# Mutating an antibody Fv against UPF0235 protein A2W00_00375

Target, UPF0235 protein A2W00_00375 from unclassified Candidatus Eisenbacteria: MSARIAVRVHPGARRAGLQGWRDDGALRIAVAAPPEGGRANRALLELLSDVLGVRRSALTLVRGASARDKVVDVRGLEAAELRRRIAVALREQEGGASD

Starting Fv: VH: EVQLLESGPGLVKPSQTLSLTCTVSGGSIDSGTSLWSWIRQHPGKGLEWIGYISYSGSTYYNPSLKSRVAMSVDTSKNQFSLTLSSVTAADTAVYYCARMLLVFKRFPIWGQGTLVTVSS VL: DIQMTQSPSSLSASVGDRVTIACRASQSIRKRVNWYQQKPGKAPKLLIYAAEFLQSGVPSRFSGSGSGTDFTLTISSVRPEDFATYFCQQGYSRHLTFGQGTKVDIK

Predicted starting complex, target first:
Amino acid sequence: MSARIAVRVHPGARRAGLQGWRDDGALRIAVAAPPEGGRANRALLELLSDVLGVRRSALTLVRGASARDKVVDVRGLEAAELRRRIAVALREQEGGASD
Amino acid sequence: EVQLLESGPGLVKPSQTLSLTCTVSGGSIDSGTSLWSWIRQHPGKGLEWIGYISYSGSTYYNPSLKSRVAMSVDTSKNQFSLTLSSVTAADTAVYYCARMLLVFKRFPIWGQGTLVTVSS
Amino acid sequence: DIQMTQSPSSLSASVGDRVTIACRASQSIRKRVNWYQQKPGKAPKLLIYAAEFLQSGVPSRFSGSGSGTDFTLTISSVRPEDFATYFCQQGYSRHLTFGQGTKVDIK
């Protein structure tokens, strides 16, 4: 029914995108939004919604609202499918012919 | 969540400029993960992508239409717009606005479409 | 630019049939194909993205497969609401292109 993903967020980045897995299993994610006022959190959830193909309302930030290390709950995907979609997105981001 | 609605004249005379506006509701146009696109469908035919624009105004257009197309964005009104100059009967189509996601360049959200007829 | 060629152009099916629609790209586009359903008078609806991922809210009877140049959309057991036209679209180049469409009619 749902799955959780640990993420490490880099706010204020020049470009938004997935940056790969850390050794501890967290997904590194850059967002262009600054950390202030919850803006980086909103950008993070929007990016994950887009990557995972789920509605924004299916995503809940369950840990780390004011920290770079966060946990996001994703409704509507099993853990294996969530990880598969992330893996495909990472490979296509690296090998894409255009923007 | 996000919803799109096209507006503009349904009839345009040959050689004039077609102008359409897409109003975005249920979300903000200033998304860093979206591009805002126009797509048209000629009668009895398939879909032709026209171009996209970012919330900051950066554009890329279909090369076959590039000389006649301009797009703009007005973030204060949560709208983006299309102009197509020097129209002919070949430009008669249903025009859709759509939200394009940067990841995999797909269109999960479309407007309802508006028919534009180019006729004397 | 990248041409997307669908086959067949049309087909007839009975409710419960397995329907398969093919899409071929003029060059390798890896997995960067998306599939849409369009009913008369309506905007296209995204079904499948990245060749194989089901968009949220789309029934599981729809599936996609393929990589490189050859891609398939499958409806495992057609329902009355599935009679529509289907389009593939490549998201590989900046110049986005669609296939010409496949009309699925009731037999």

The site was largely helical. The heavy chain met target Glu46 and Asp50 and a hydrophobic patch at target Val51, Val88 and Ala89, while the light chain covered target Gly53, Arg84, Arg85, Glu92 and the C-terminal tail. Numbering is sequential along each chain. All structures and binding outcomes here were computed, not measured.

## Heavy-chain Leu101Pro

With Leu101Pro, predicted association with the target improved greatly, and this variant became the incumbent. Both residues lay against target Asp50, and heavy-chain Thr33 gained contact with target Ala43. Proline may have helped by restraining CDR-H3 or by removing an awkwardly long side chain.

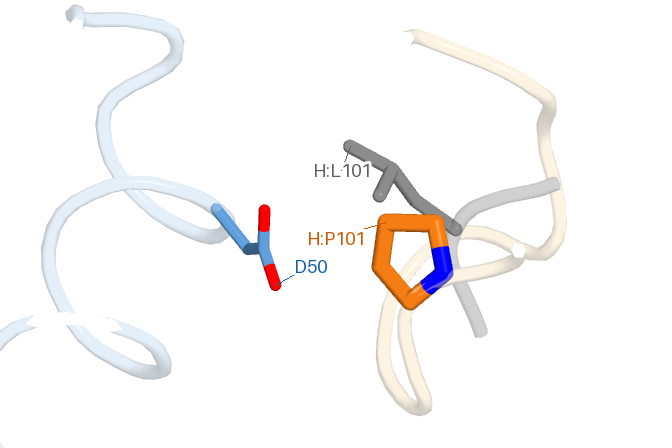
Heavy-chain Leu101Pro, with the old side chain gray, the new one orange and target Asp50 blue. Here and below, any dashes link polar atoms that lie close in one sampled model; the discussion ignores those that don't recur across predictions.

## Heavy-chain Leu102Glu and light-chain Arg32Ser

Leu102Glu with Arg32Ser left modelled binding flat, and the incumbent stayed. Heavy-chain position 102 only grazed target Ala16 either way. Light-chain Ser32 gave up arginine's salt bridge and packing with target Glu92 but still hydrogen-bonded to it, which perhaps sufficed.

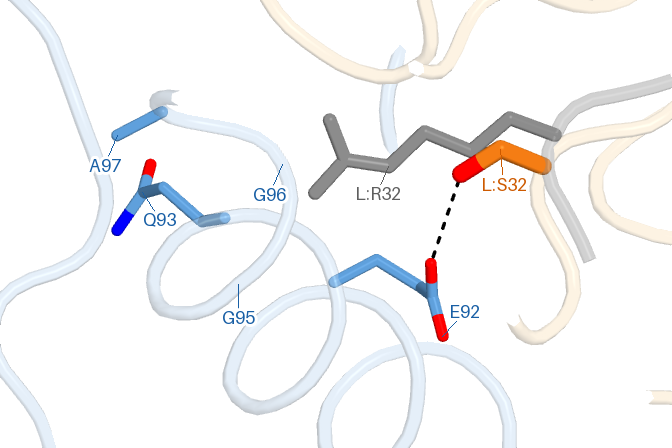
Light-chain Arg32Ser near target Glu92 and Gly96.

## Heavy-chain Phe104Tyr and light-chain Tyr49Asn

The computed change in binding for Phe104Tyr with Tyr49Asn was a decrease. Light-chain Tyr49, a framework residue, had hydrogen-bonded to the backbone of target Val51, Leu52 and Gly53; asparagine, probably too short, made no lasting contact. Heavy-chain Tyr104 traded target Val88 for Asp50 and Val51. Either mutation could have been responsible.

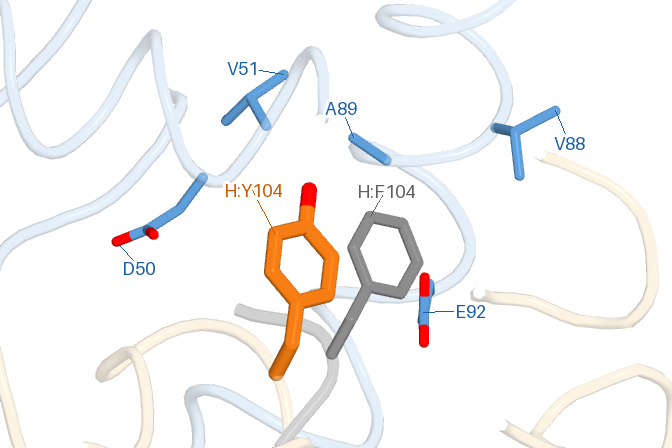
Heavy-chain Phe104Tyr among target Asp50, Val51, Val88, Ala89 and Glu92.

## Light-chain Arg30Lys and Gln55Tyr

Arg30Lys with Gln55Tyr was expected to improve binding, and both were carried forward. Light-chain Lys30 lost arginine's contacts with target Glu92 and Gly95, while Tyr55 rested on target Gly53 as glutamine had. The pose shifted, and light-chain Tyr49 gained a hydrogen bond to target Arg85. A flat ring can suit the exposed backbone of glycine, but neither mutation was isolated.

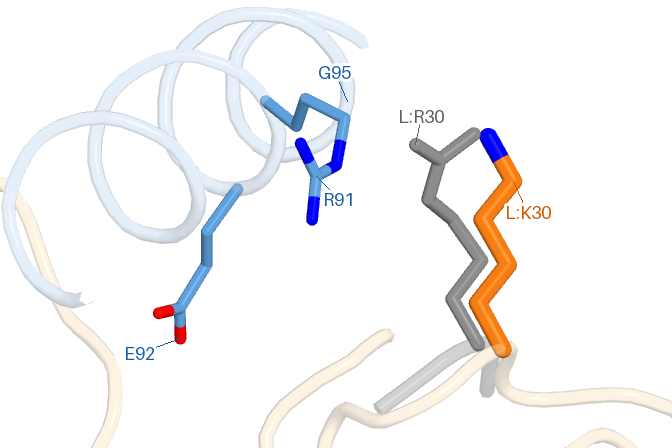
Light-chain Arg30Lys beside target Arg91, Glu92 and Gly95.

## Heavy-chain Val103Ile and Lys105Asn

With Val103Ile and Lys105Asn, modelled association deteriorated. Heavy-chain Ile103 reached target Val51 and Gln93, while its neighbour Phe104 left target Asp50 and Val51 for Val88. Heavy-chain Asn105 lost only a faint touch on target Gly96. These exchanges did not clearly explain the decline.

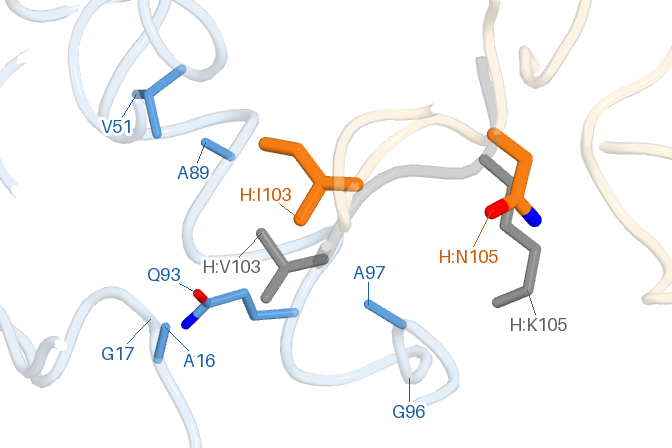
Heavy-chain Val103Ile and Lys105Asn with target Val51, Gln93 and Gly96.

## Heavy-chain Thr33Asp and Phe104Ile

Thr33Asp with Phe104Ile brought predicted binding down against the incumbent. Heavy-chain Asp33 lost the hydrogen bond to target Glu46 and put like charges together. Heavy-chain Ile104 kept target Glu92 but lost Asp50, Val51 and Ala89. Both repulsion and the missing aromatic surface were plausible costs.

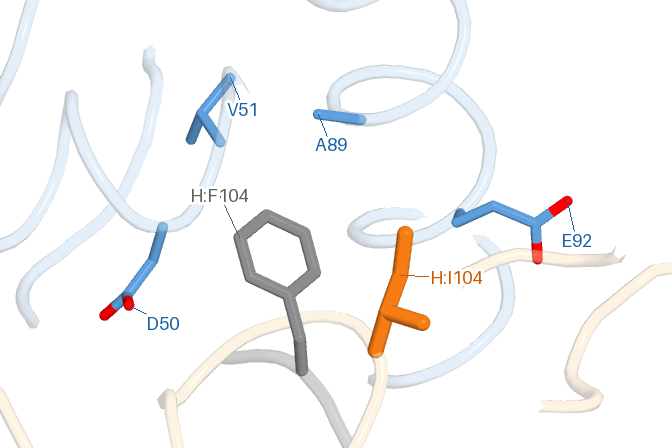
Heavy-chain Phe104Ile with target Asp50, Val51, Ala89 and Glu92.

## Heavy-chain Pro101Leu and light-chain Phe53Leu

For Pro101Leu with Phe53Leu, the computed change was a large decrease in binding, and the Fv could not be placed reliably. Light-chain Phe53 had covered target Arg84, Arg85 and Val88, a surface suited to an aromatic ring. Its loss may have compounded the return of the less favorable heavy-chain Leu101.

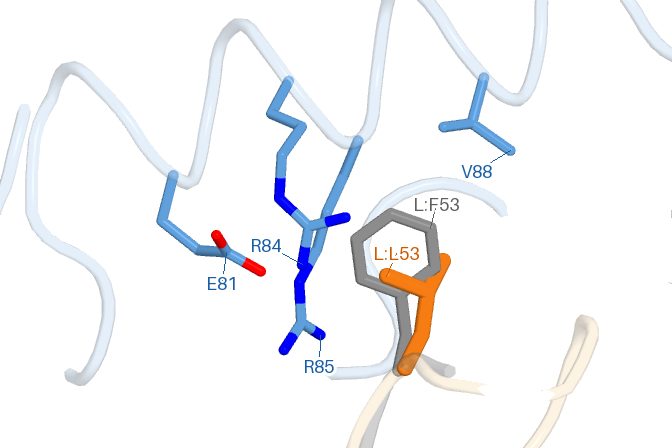
Light-chain Phe53Leu with target Glu81, Arg84, Arg85 and Val88.

## Heavy-chain Pro101Thr and Arg106Asn

Pro101Thr with Arg106Asn was expected to improve binding, and this variant became the incumbent. Heavy-chain Thr101 stayed against target Asp50, while Asn106 gave up arginine's bonds to target Asp50 and Glu92. Heavy-chain Val103 settled onto target Val51 and Ala89 as heavy-chain Phe104 withdrew from target Asp50 and Val51. CDR-H3 may have found a better fit, evidently without needing proline's rigidity.

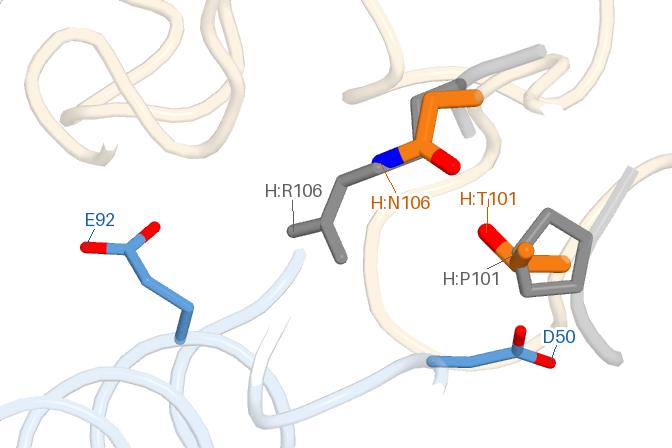
Heavy-chain Pro101Thr and Arg106Asn with target Asp50 and Glu92.

## Heavy-chain Ser31Asn and light-chain Ser93Leu

With Ser31Asn and Ser93Leu, predicted association held, and neither was kept. Heavy-chain Asn31 preserved serine's hydrogen bond to target Glu46, suggesting that either donor served. Light-chain position 93 merely brushed the target's tail in both forms.

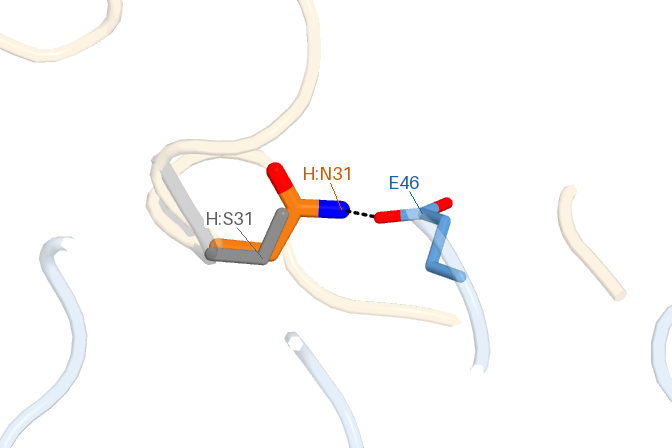
Heavy-chain Ser31Asn beside target Glu46.

## Heavy-chain Thr101Val and Val103Thr

Thr101Val with Val103Thr sent modelled binding down. Heavy-chain Val101 still met target Asp50, but without a hydroxyl, while Thr103 kept target Ala89 and lost Val51. Both swaps roughly preserved shape, so misplaced polarity at one or both positions was a likely cause.

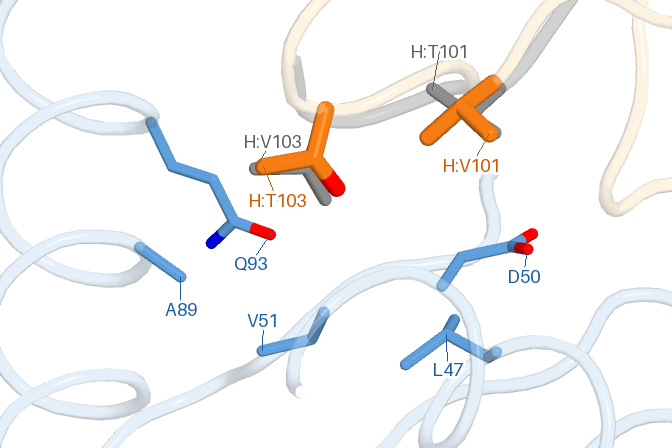
Heavy-chain Thr101Val and Val103Thr with target Asp50, Val51 and Ala89.

## Heavy-chain Gly32Phe and Thr101Lys

The computed effect of Gly32Phe with Thr101Lys was a decrease in binding. Heavy-chain Phe32 gained packing against target Ala32, Ala33 and Pro34, and CDR-H3 made new backbone hydrogen bonds to target Asp50. However, heavy-chain Arg99 lost its salt bridge to that aspartate, and heavy-chain Val103 left target Ala89. Lysine may have crowded the site, or glycine's flexibility may have mattered.

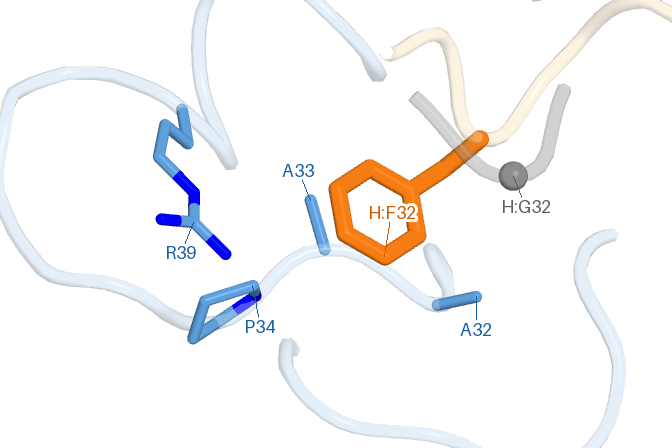
Heavy-chain Gly32Phe near target Ala32, Ala33 and Pro34.

## Heavy-chain Asp30Ser and Leu102Trp

Asp30Ser with Leu102Trp was expected to weaken binding. Heavy-chain Ser30 lost a marginal contact with target Arg39, along with the complementary charge. Heavy-chain Trp102 leaned on target Ala16, but its neighbour Val103 lost target Ala89, possibly displaced by the bulky indole.

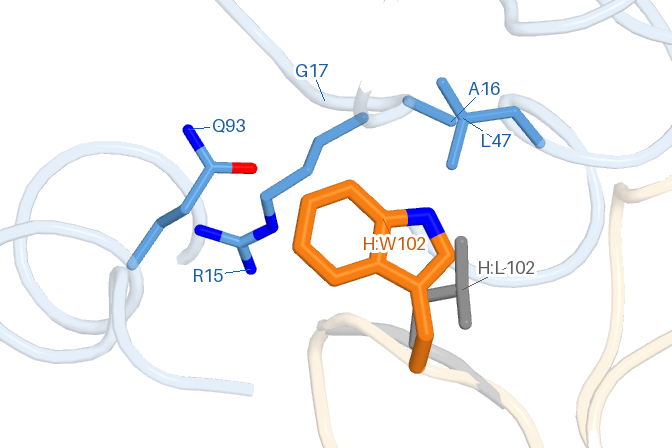
Heavy-chain Leu102Trp near target Arg15, Ala16 and Leu47.

## Heavy-chain Thr101Ser and light-chain Arg32Leu

With Thr101Ser and Arg32Leu, modelled association held, leaving the incumbent in place. Heavy-chain Ser101 kept a small polar side chain against target Asp50. Light-chain Leu32 still touched target Glu92 without the salt bridge or hydrogen bond, again suggesting that this charge pair was dispensable.

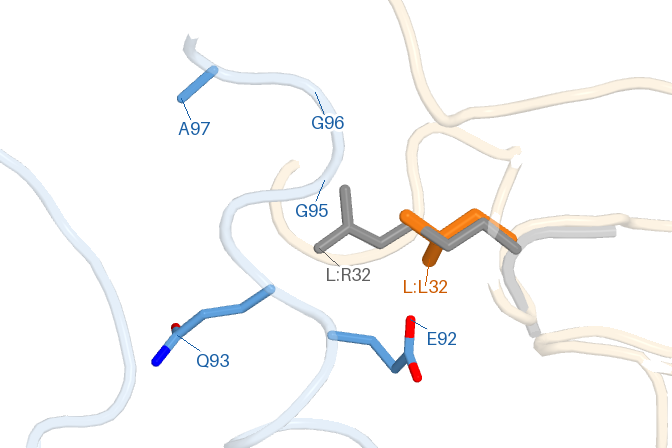
Light-chain Arg32Leu near target Glu92 and Gly96.

## Heavy-chain Arg99Val and Leu102Tyr

Arg99Val with Leu102Tyr left predicted binding flat and was not adopted. Heavy-chain Val99 lost the salt bridges to target Glu46 and Asp50, and heavy-chain Ser31 and Thr33 stopped hydrogen-bonding to that glutamate. Heavy-chain Tyr102 may have compensated by contacting target Ala16 and bonding through its backbone to target Asp50.

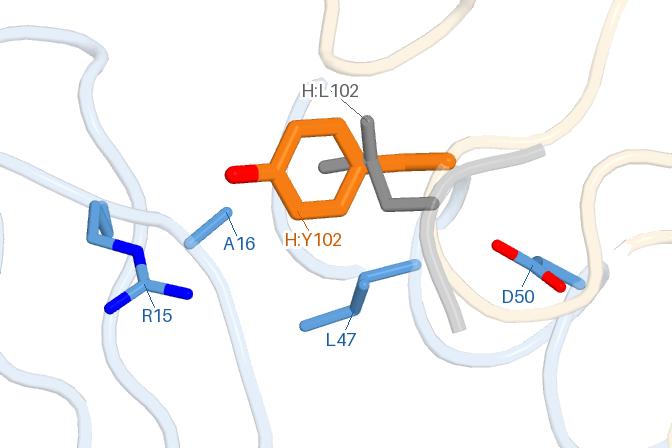
Heavy-chain Leu102Tyr with target Ala16, Leu47 and Asp50.

## Heavy-chain Arg99Lys

For Arg99Lys, essentially no change in binding was computed, and arginine stayed. Lysine retained the salt bridges to target Glu46 and Asp50, so either cation appeared to suit this acidic pair.

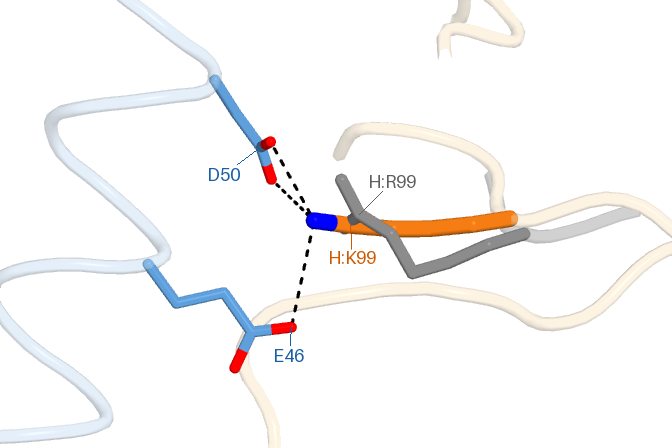
Heavy-chain Arg99Lys facing target Glu46 and Asp50.

## Heavy-chain Asp30Asn and Val103Arg

Asp30Asn with Val103Arg was expected to weaken binding. Heavy-chain Arg103 abandoned target Val51 and Ala89 for Gln93, plausibly because a long, charged side chain fitted the hydrophobic patch poorly. Heavy-chain Asn30 also lost the faint contact with target Arg39, so the cause was not isolated.

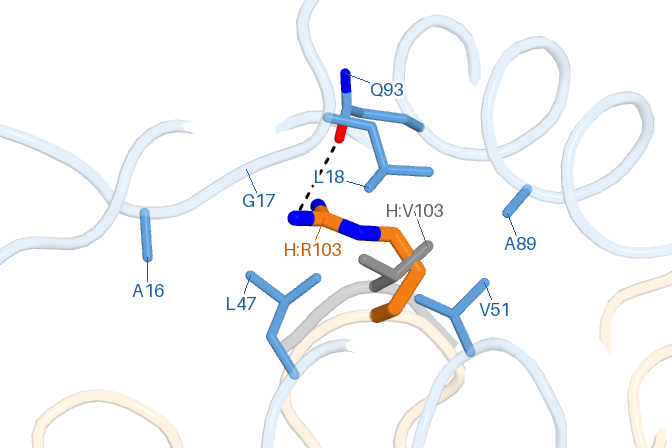
Heavy-chain Val103Arg among target Val51, Ala89 and Gln93.

## Light-chain Leu54Met and Tyr55Thr

With Leu54Met and Tyr55Thr, predicted association held, and the incumbent remained. Light-chain position 54 bonded to target Arg85 through its backbone, which methionine preserved. Light-chain Thr55 only skimmed target Gly53, suggesting that the tyrosine ring was not essential.

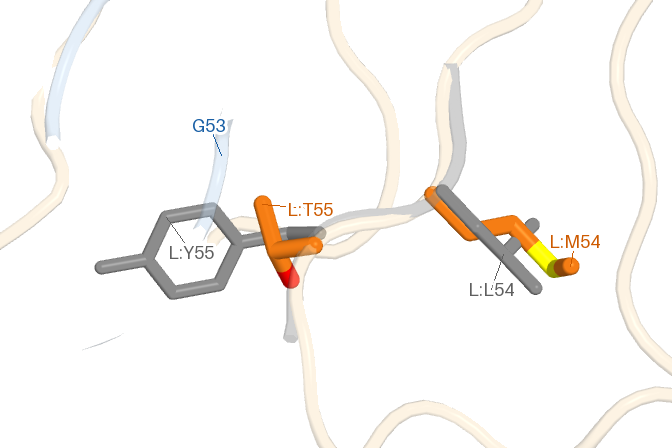
Light-chain Leu54Met and Tyr55Thr near target Gly53.

## The final design and what the target wants

The best variant carried heavy-chain Leu101Thr and Arg106Asn with light-chain Arg30Lys and Gln55Tyr. Its predicted binding was far better than that of the start, and its interface was modelled confidently.

Final Fv: VH: EVQLLESGPGLVKPSQTLSLTCTVSGGSIDSGTSLWSWIRQHPGKGLEWIGYISYSGSTYYNPSLKSRVAMSVDTSKNQFSLTLSSVTAADTAVYYCARMTLVFKNFPIWGQGTLVTVSS VL: DIQMTQSPSSLSASVGDRVTIACRASQSIKKRVNWYQQKPGKAPKLLIYAAEFLYSGVPSRFSGSGSGTDFTLTISSVRPEDFATYFCQQGYSRHLTFGQGTKVDIK

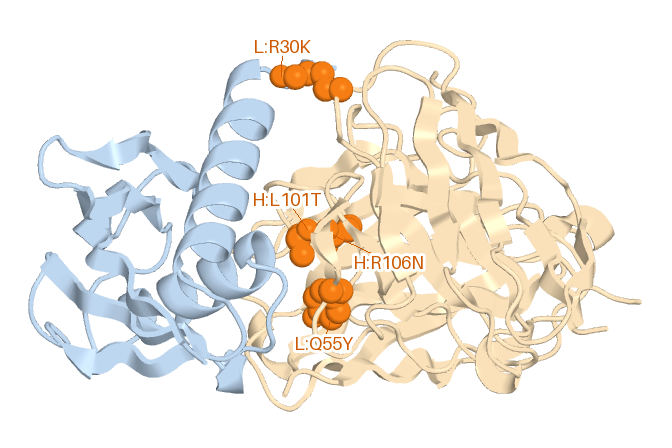
The final complex, with the target pale blue, the binder pale orange and side chains that differ from the start as orange spheres.

At target Glu46 and Asp50, the predictions favored neutral hydrogen-bond donors at heavy-chain 31 and 33 and a compact residue at heavy-chain 101, such as threonine or serine. Arginine or lysine at heavy-chain 99 paired with both acids, although one variant tolerated losing that charge.

On the hydrophobic patch, they favored heavy-chain Val103 and Phe104, with light-chain Tyr49 reaching the backbone around target Gly53 and light-chain Phe53 covering target Arg84, Arg85 and Val88. Individual salt bridges to target Glu92 appeared expendable.

They argued against long side chains at heavy-chain 101, larger or polar ones at heavy-chain 103, an acid at heavy-chain 33, and replacing those three aromatics. Most of this evidence came from paired mutations, so the preferences remain inferences. Added contacts did not ensure better predicted binding, particularly when existing CDR-H3 packing was lost.